Student: The target is a DUF669 domain-containing protein from Armatimonadota: MAQLPTLKVSQGNYEPLPTDVYSATLTSLEVVSNPYEDGGQQLQWTFTVHGGQYDGRTLRCYTSLSTSPKSKLVGYATVLLGKALQPNDELNLADLIGKPCRLVVKQEPKRDGSGHYNRIESLLPPQATPTQPTAGDPFAQ

The starting design is an 87-residue minibinder: NEEELDEIYEMLLEILRELLEEKKKNPDDEELSELLKDFFDFMKEFKKVKKELGFDDDDLSEEEYQLFKEVKEEVRKEERKHHHHHQ

In silico complex, binder last:
Amino acid sequence: MAQLPTLKVSQGNYEPLPTDVYSATLTSLEVVSNPYEDGGQQLQWTFTVHGGQYDGRTLRCYTSLSTSPKSKLVGYATVLLGKALQPNDELNLADLIGKPCRLVVKQEPKRDGSGHYNRIESLLPPQATPTQPTAGDPFAQ
Amino acid sequence: NEEELDEIYEMLLEILRELLEEKKKNPDDEELSELLKDFFDFMKEFKKVKKELGFDDDDLSEEEYQLFKEVKEEVRKEERKHHHHHQ
């Protein structure tokens, strides 16, 4: 019997994720048009949530291409690479794809009561693996 | 101060959302189209001032990005209409 795949309904603008911290990976990074100035560009960051009730959900945010030390780009890259970037370091954006992190996600009500939206408040390093080689851990394999 | 500017920015975002929603409901309302354009221009200047003061992060949520993109497309469409209407 041929099996049809199970498809997940797109989130669209229906229901944002609850306020929480989510394990995720950066699954894509694309250059897109600046949405309010002609001729400008931004980076589109797409993260995929892993585990729990919302496994497979995506969240997006957008940053400029600024490489200043205070920029969101440099901040996110620091978390994803797990190391501080030094002045004059070269940053290959492709190296960020596939890197794990945690997302601090807020769900904010719209002021007019018409719904809610998500904001990625910040990135955190991936959760540390429990110390499995420590003696006496019954789940060490 | 920065907190006051952030509060004002969030209020402006909500107003922009409401204007876009009303424009979608009333696509032929020229006064609403002009209001949307003027408000969008004001928000761009507001963000420029915040950036010059060092208070603007350089990120957008997905909701902000899509809102600005939709408004920009609507304003550009209306500007072409006014500039090229049988001139």

How does it sit?

Tutor: Every structure and outcome here is a computed prediction, not a measurement. Binder helices 2 and 3 gather around the target loop carrying P35 and Y36. The binder loop between them pairs its backbone with target Y62 and S64, while helix 1 reaches target R111 and R119.

Student: In binder helix 3, E63 rests on target Y117, while Y65 lies against target V32, P35 and Y62 and hydrogen-bonds to the S33 backbone. Assume E63M/Y65R is introduced. Is binding predicted to drop?

Tutor: Yes, it's predicted to drop sharply, with no reliable bound arrangement. Arginine may be a poor substitute for a ring on that largely nonpolar patch, though E63M could contribute. The starting design remains the incumbent.

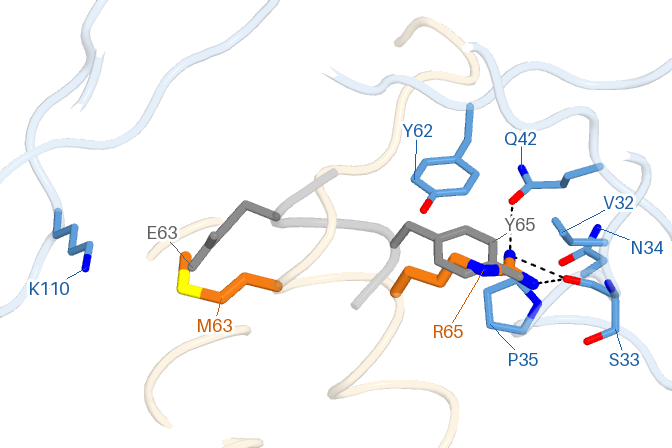
Y65R and E63M near target V32, P35, Y62 and K110, with old side chains gray, new ones orange and target residues blue. These views use one predicted model apiece and draw its polar contacts as dashes; a bond that most other predictions lack is treated as absent in the text.

Student: Binder R17, in helix 1, has no lasting target contact, and E64, in helix 3, forms a salt bridge with target R119. Does R17K/E64L hold on more tightly?

Tutor: Seemingly not; its predicted grip loosens. Neither new residue engages the target steadily. Leucine cannot pair with a charge, so the lost bridge is the likely cost.

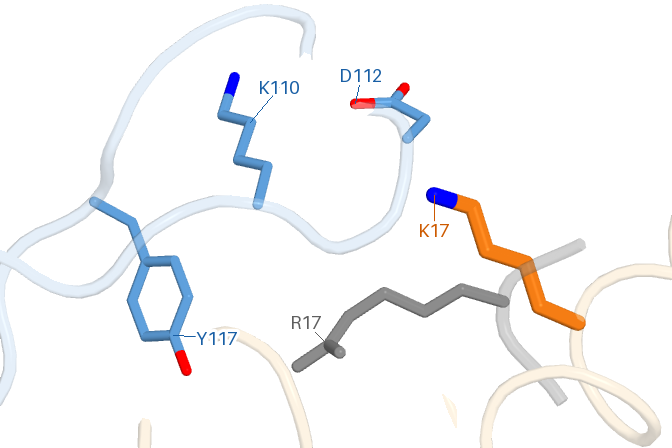
R17K with target K110, D112 and Y117.

Student: Binder loop residue L60 touches target P35 and Y36 and pairs backbones with Y62, beside the patch under binder Y65. True or false: L60I/Y65R weakens predicted binding.

Tutor: True, greatly, and no dependable complex emerges. Both designs containing Y65R fare this way, which casts suspicion on losing the tyrosine, although neither isolates it.

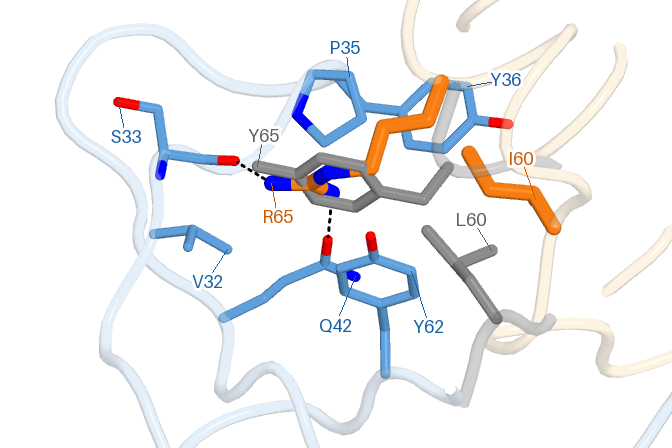
Y65R and L60I near target V32, P35, Y36 and Y62.

Student: K44 and K47, in binder helix 2, both lean on target Y36. Assume K44R/K47L is introduced. Is binding predicted to drop?

Tutor: No, it's predicted to rise, and this becomes the incumbent. Both new residues still touch Y36, and R44 adds a hydrogen bond to its backbone. That bond may help, as may an uncharged leucine against the aromatic ring.

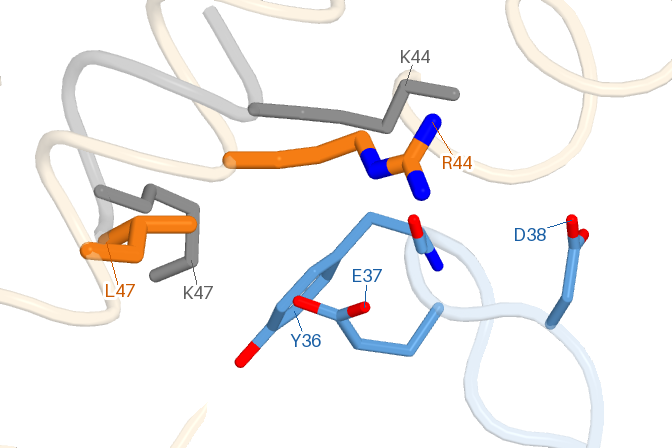
K44R and K47L beside target Y36, E37 and D38.

Student: In binder helix 3, Y65 covers target V32, P35 and Y62, while K72 bonds to the target's N34 and E37 backbones and pairs with D38. Does Y65I/K72R hold on more tightly?

Tutor: Seemingly not; its modelled grip loosens drastically, leaving no trustworthy placement. If Y65I is responsible, hydrophobicity alone cannot replace tyrosine's flat ring and hydroxyl.

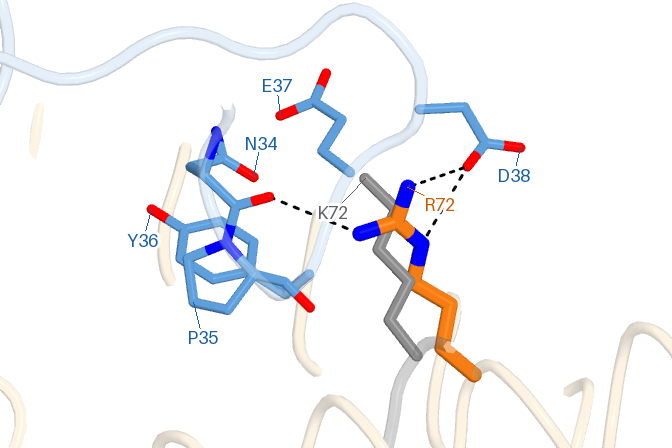
Binder K72R near target N34, E37 and D38.

Student: Binder F68, a helical turn from that same K72, sits against target P35 and Y36. True or false: F68A/K72R weakens predicted binding.

Tutor: False, it's predicted to bind more strongly, and both changes carry forward. A68 still touches both residues, while R72 rests on P35 without the lysine's polar bonds. Binder M43 now meets target Y36, and binder R44 bridges to target D38. Meanwhile, binder L60 leaves P35 and Y36, and binder E62 loses a hydrogen bond to target Y62. Perhaps the smaller alanine lets the target loop settle toward helix 2. R72 is evidently tolerated here, which points to Y65I in the previous design.

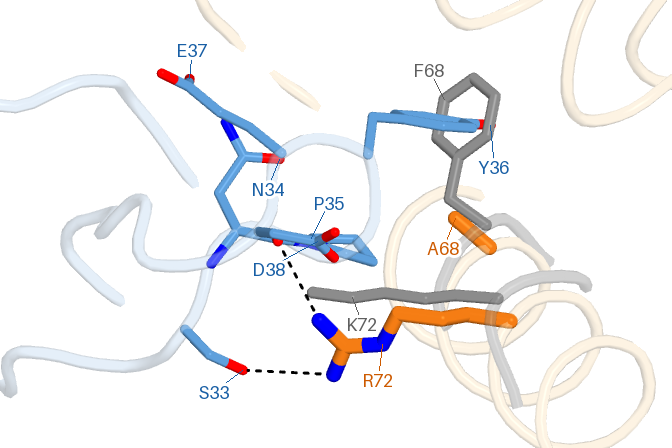
Binder K72R and F68A around target P35, Y36 and D38.

Student: Binder M11, in helix 1, makes no steady target contact, and M43, in helix 2, touches target Y36. Assume M11P/M43I is introduced. Is binding predicted to drop?

Tutor: Yes, it's predicted to drop. I43 keeps touching Y36 and binder L60 returns to it, but binder R44 loses its bridge to target D38. Proline may disrupt helix 1, or the branched isoleucine may shift the packing.

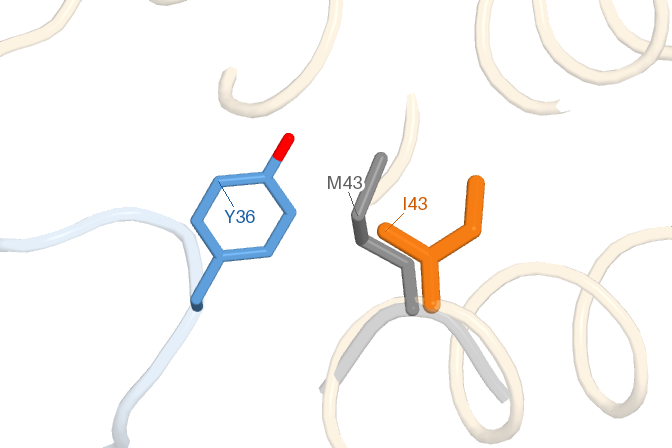
M43I beside target Y36.

Student: Binder Y65 still spans target V32, P35 and Y62, and binder R72 touches P35. Does Y65N/R72K hold on more tightly?

Tutor: Seemingly not; its computed grip loosens. The restored lysine keeps P35. N65 touches Y62 and hydrogen-bonds to target Q42, but gives up V32, S33 and P35, and binder D58 loses its hold on target S64. Asparagine is probably too short to cover the patch.

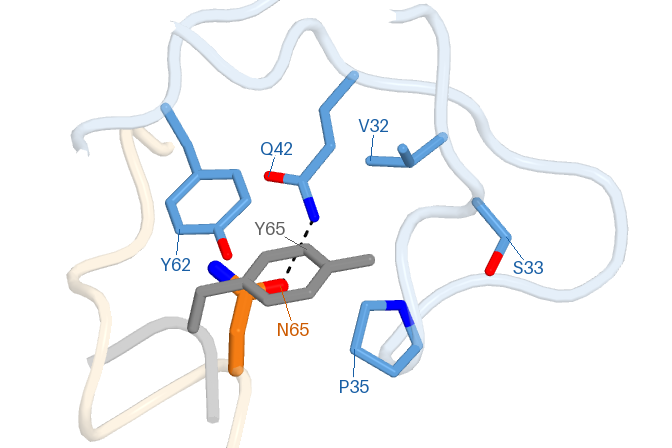
Y65N among target V32, P35, Q42 and Y62.

Student: Binder M43 lies against target Y36, and binder loop residue D57 only grazes target K72. True or false: M43V/D57Y weakens predicted binding.

Tutor: True, it's expected to weaken. Yet V43 keeps its contact, Y57 touches Y36 and hydrogen-bonds to target N34 and E37, and binder Y9 and L60 also reach Y36. The contacts don't explain this decline.

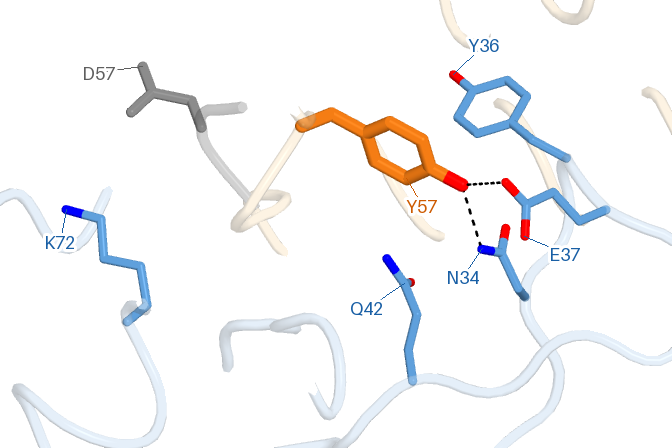
D57Y with target N34, Y36, E37 and K72.

Student: Binder L47 presses on target Y36, and R76, in binder helix 3, forms a salt bridge with target D38. Assume L47N/R76H is introduced. Is binding predicted to drop?

Tutor: Yes, it's predicted to fall steeply. Both new residues scarcely reach their partners. Losing nonpolar cover and a charge pair together probably outweighs the new hydrogen bonds from binder Y9 and E62 to target Y36 and Y62, respectively.

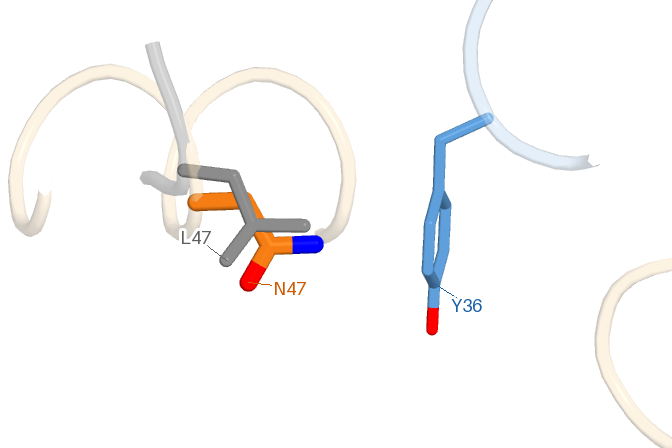
L47N beside target Y36.

Student: In the binder loop, D59 forms a salt bridge with target K72, and L60 pairs backbones with target Y62. Does D59Q/L60M hold on more tightly?

Tutor: Seemingly yes, by prediction, making it the incumbent. Q59 gives up the bridge but lies against target C61 and K72, hydrogen-bonding to target Y76 and the I120 backbone. M60 keeps the backbone pairing, and binder E62 regains its bond to Y62. Glutamine is longer than aspartate and can donate hydrogen bonds as well as accept them, which plausibly suits this site, though M60 may share the credit.

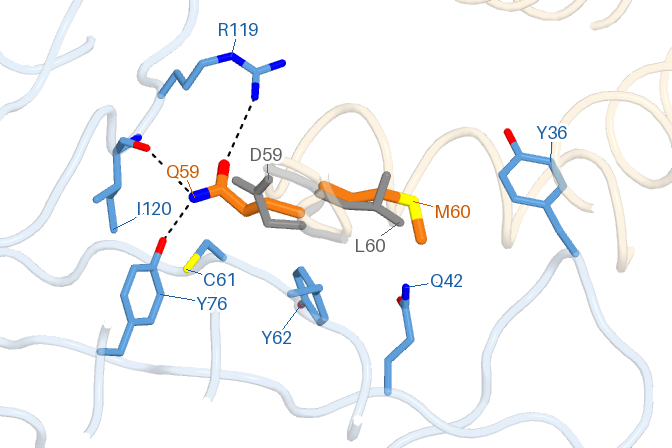
D59Q and L60M near target C61, Y62, Y76 and I120.

Student: Binder M60 holds target Y62 through its backbone, and binder A68 touches target P35 and Y36. True or false: M60W/A68K weakens predicted binding.

Tutor: True, by a wide margin. W60 keeps the backbone bond and spreads over target P35, Y36, Q42 and Y62, and K68 retains alanine's partners, but binder R44 loses target D38. Two larger side chains may crowd the target loop out of position.

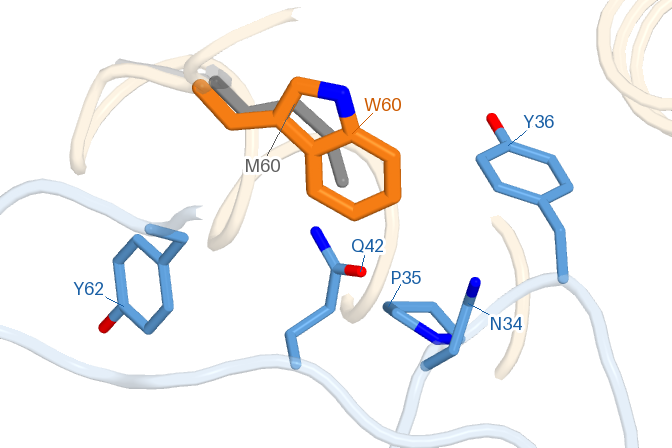
M60W among target P35, Y36, Q42 and Y62.

Student: Binder R17 has no steady target partner, while E62, in helix 3, rests on target R60 and Y62 and hydrogen-bonds to the latter. Assume R17H/E62D is introduced. Is binding predicted to drop?

Tutor: No, it's predicted to stay about level, so the incumbent stands. D62 keeps the same contacts, suggesting that a shorter acid suffices. H17 just brushes target R111 and D112, and binder L13 replaces E14 against R111.

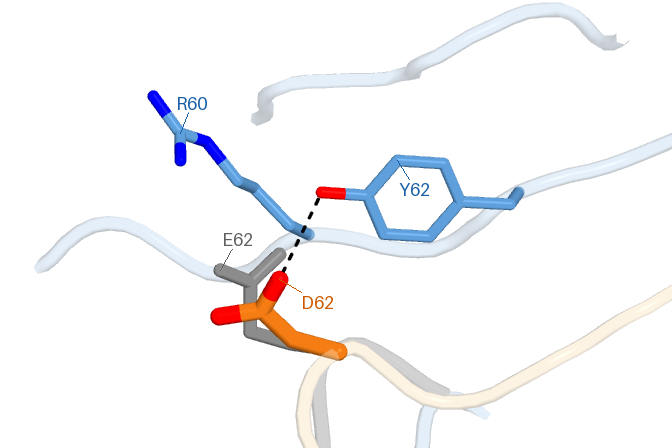
Binder E62D beside target R60 and Y62.

Student: Binder L47 and A68 both meet target Y36, with A68 also on P35. Does L47I/A68S hold on more tightly?

Tutor: Seemingly not; its predicted grip loosens. Those contacts persist, and S68 even adds a hydrogen bond to Y36, so they offer no explanation. One possibility is that both replacements favor a helix less than the originals do.

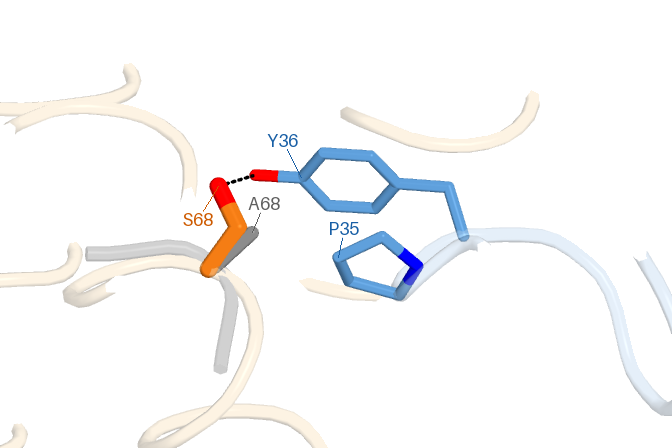
A68S beside target P35 and Y36.

Student: F40, in binder helix 2, lies against target Y36, while binder Q59 bonds to target Y76 and I120. True or false: F40H/Q59M weakens predicted binding.

Tutor: True, it's modelled as weaker. M59 still touches target C61 and K72 but loses both hydrogen bonds. H40 stays on Y36 and bonds to the target's P35 backbone, while binder R44 loses its Y36 backbone bond and D38 bridge. Either set of lost polar contacts could be responsible.

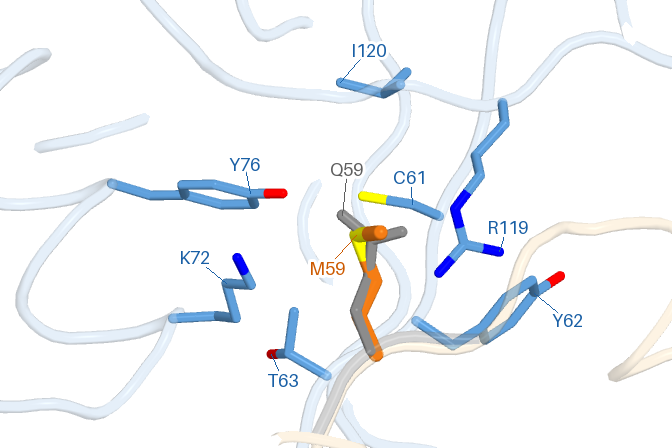
Q59M among target C61, K72, Y76 and I120.

Student: L16, in binder helix 1, skims target Y36, and binder loop residue S61 lightly brushes target Y62, Y117, N118 and R119. Assume L16I/S61I is introduced. Is binding predicted to drop?

Tutor: Yes, it's predicted to drop severely, with no convincing bound structure. Serine may occupy a space too tight for isoleucine, or L16I may disturb the binder's own packing.

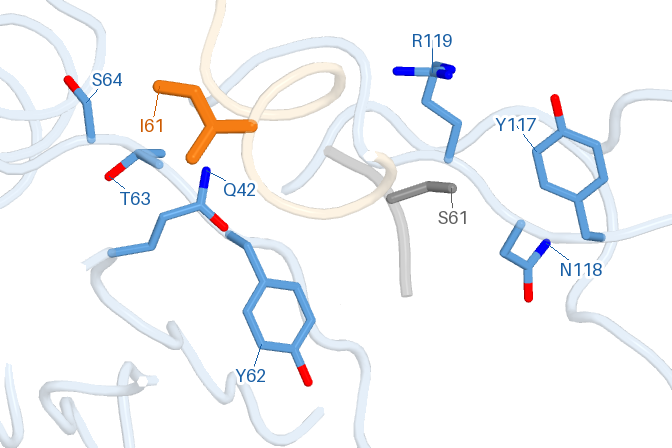
S61I laid onto the incumbent's pose, near target Y62, Y117, N118 and R119.

Student: Which design comes out best overall?

Tutor: The one carrying K44R/K47L/D59Q/L60M/F68A/K72R, which has a confidently modelled interface and is predicted to bind far better than the start: NEEELDEIYEMLLEILRELLEEKKKNPDDEELSELLKDFFDFMREFLKVKKELGFDDDQMSEEEYQLAKEVREEVRKEERKHHHHHQ

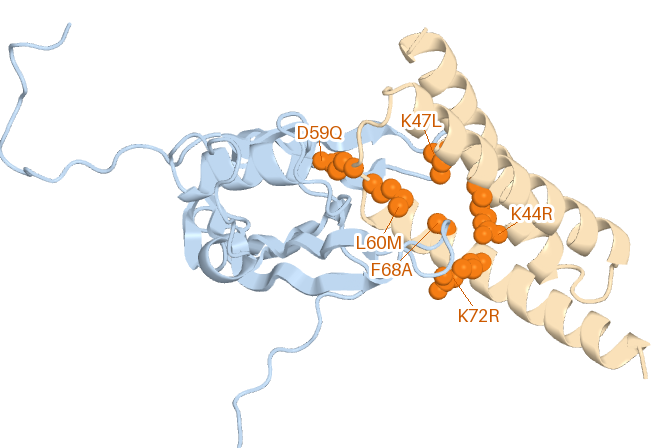
The whole final complex, with the target pale blue, the binder pale orange and side chains that differ from the start as orange spheres.

Student: What does this target want from a binder?

Tutor: The predictions favor surrounding target Y36 with nonpolar binder residues F40, M43 and L47 and a small A68, while R44 bonds to the Y36 backbone and pairs with target D38. They favor tyrosine at binder position 65 across target V32, P35 and Y62, with binder R72 also on P35.

In the binder loop, they favor glutamine at 59, reaching target Y76 and I120, and backbone pairing between position 60 and target Y62. Nearby, binder E64 complements target R119, and either acid seems to serve at binder position 62.

Because the changes come in pairs, individual preferences are inferences. Still, the predictions argue against replacing binder Y65, adding bulk at 60, 61 or 68, putting proline in helix 1, or placing beta-branched residues at 43 or 47 or a short polar one at 47. Extra contacts alone do not ensure better predicted binding.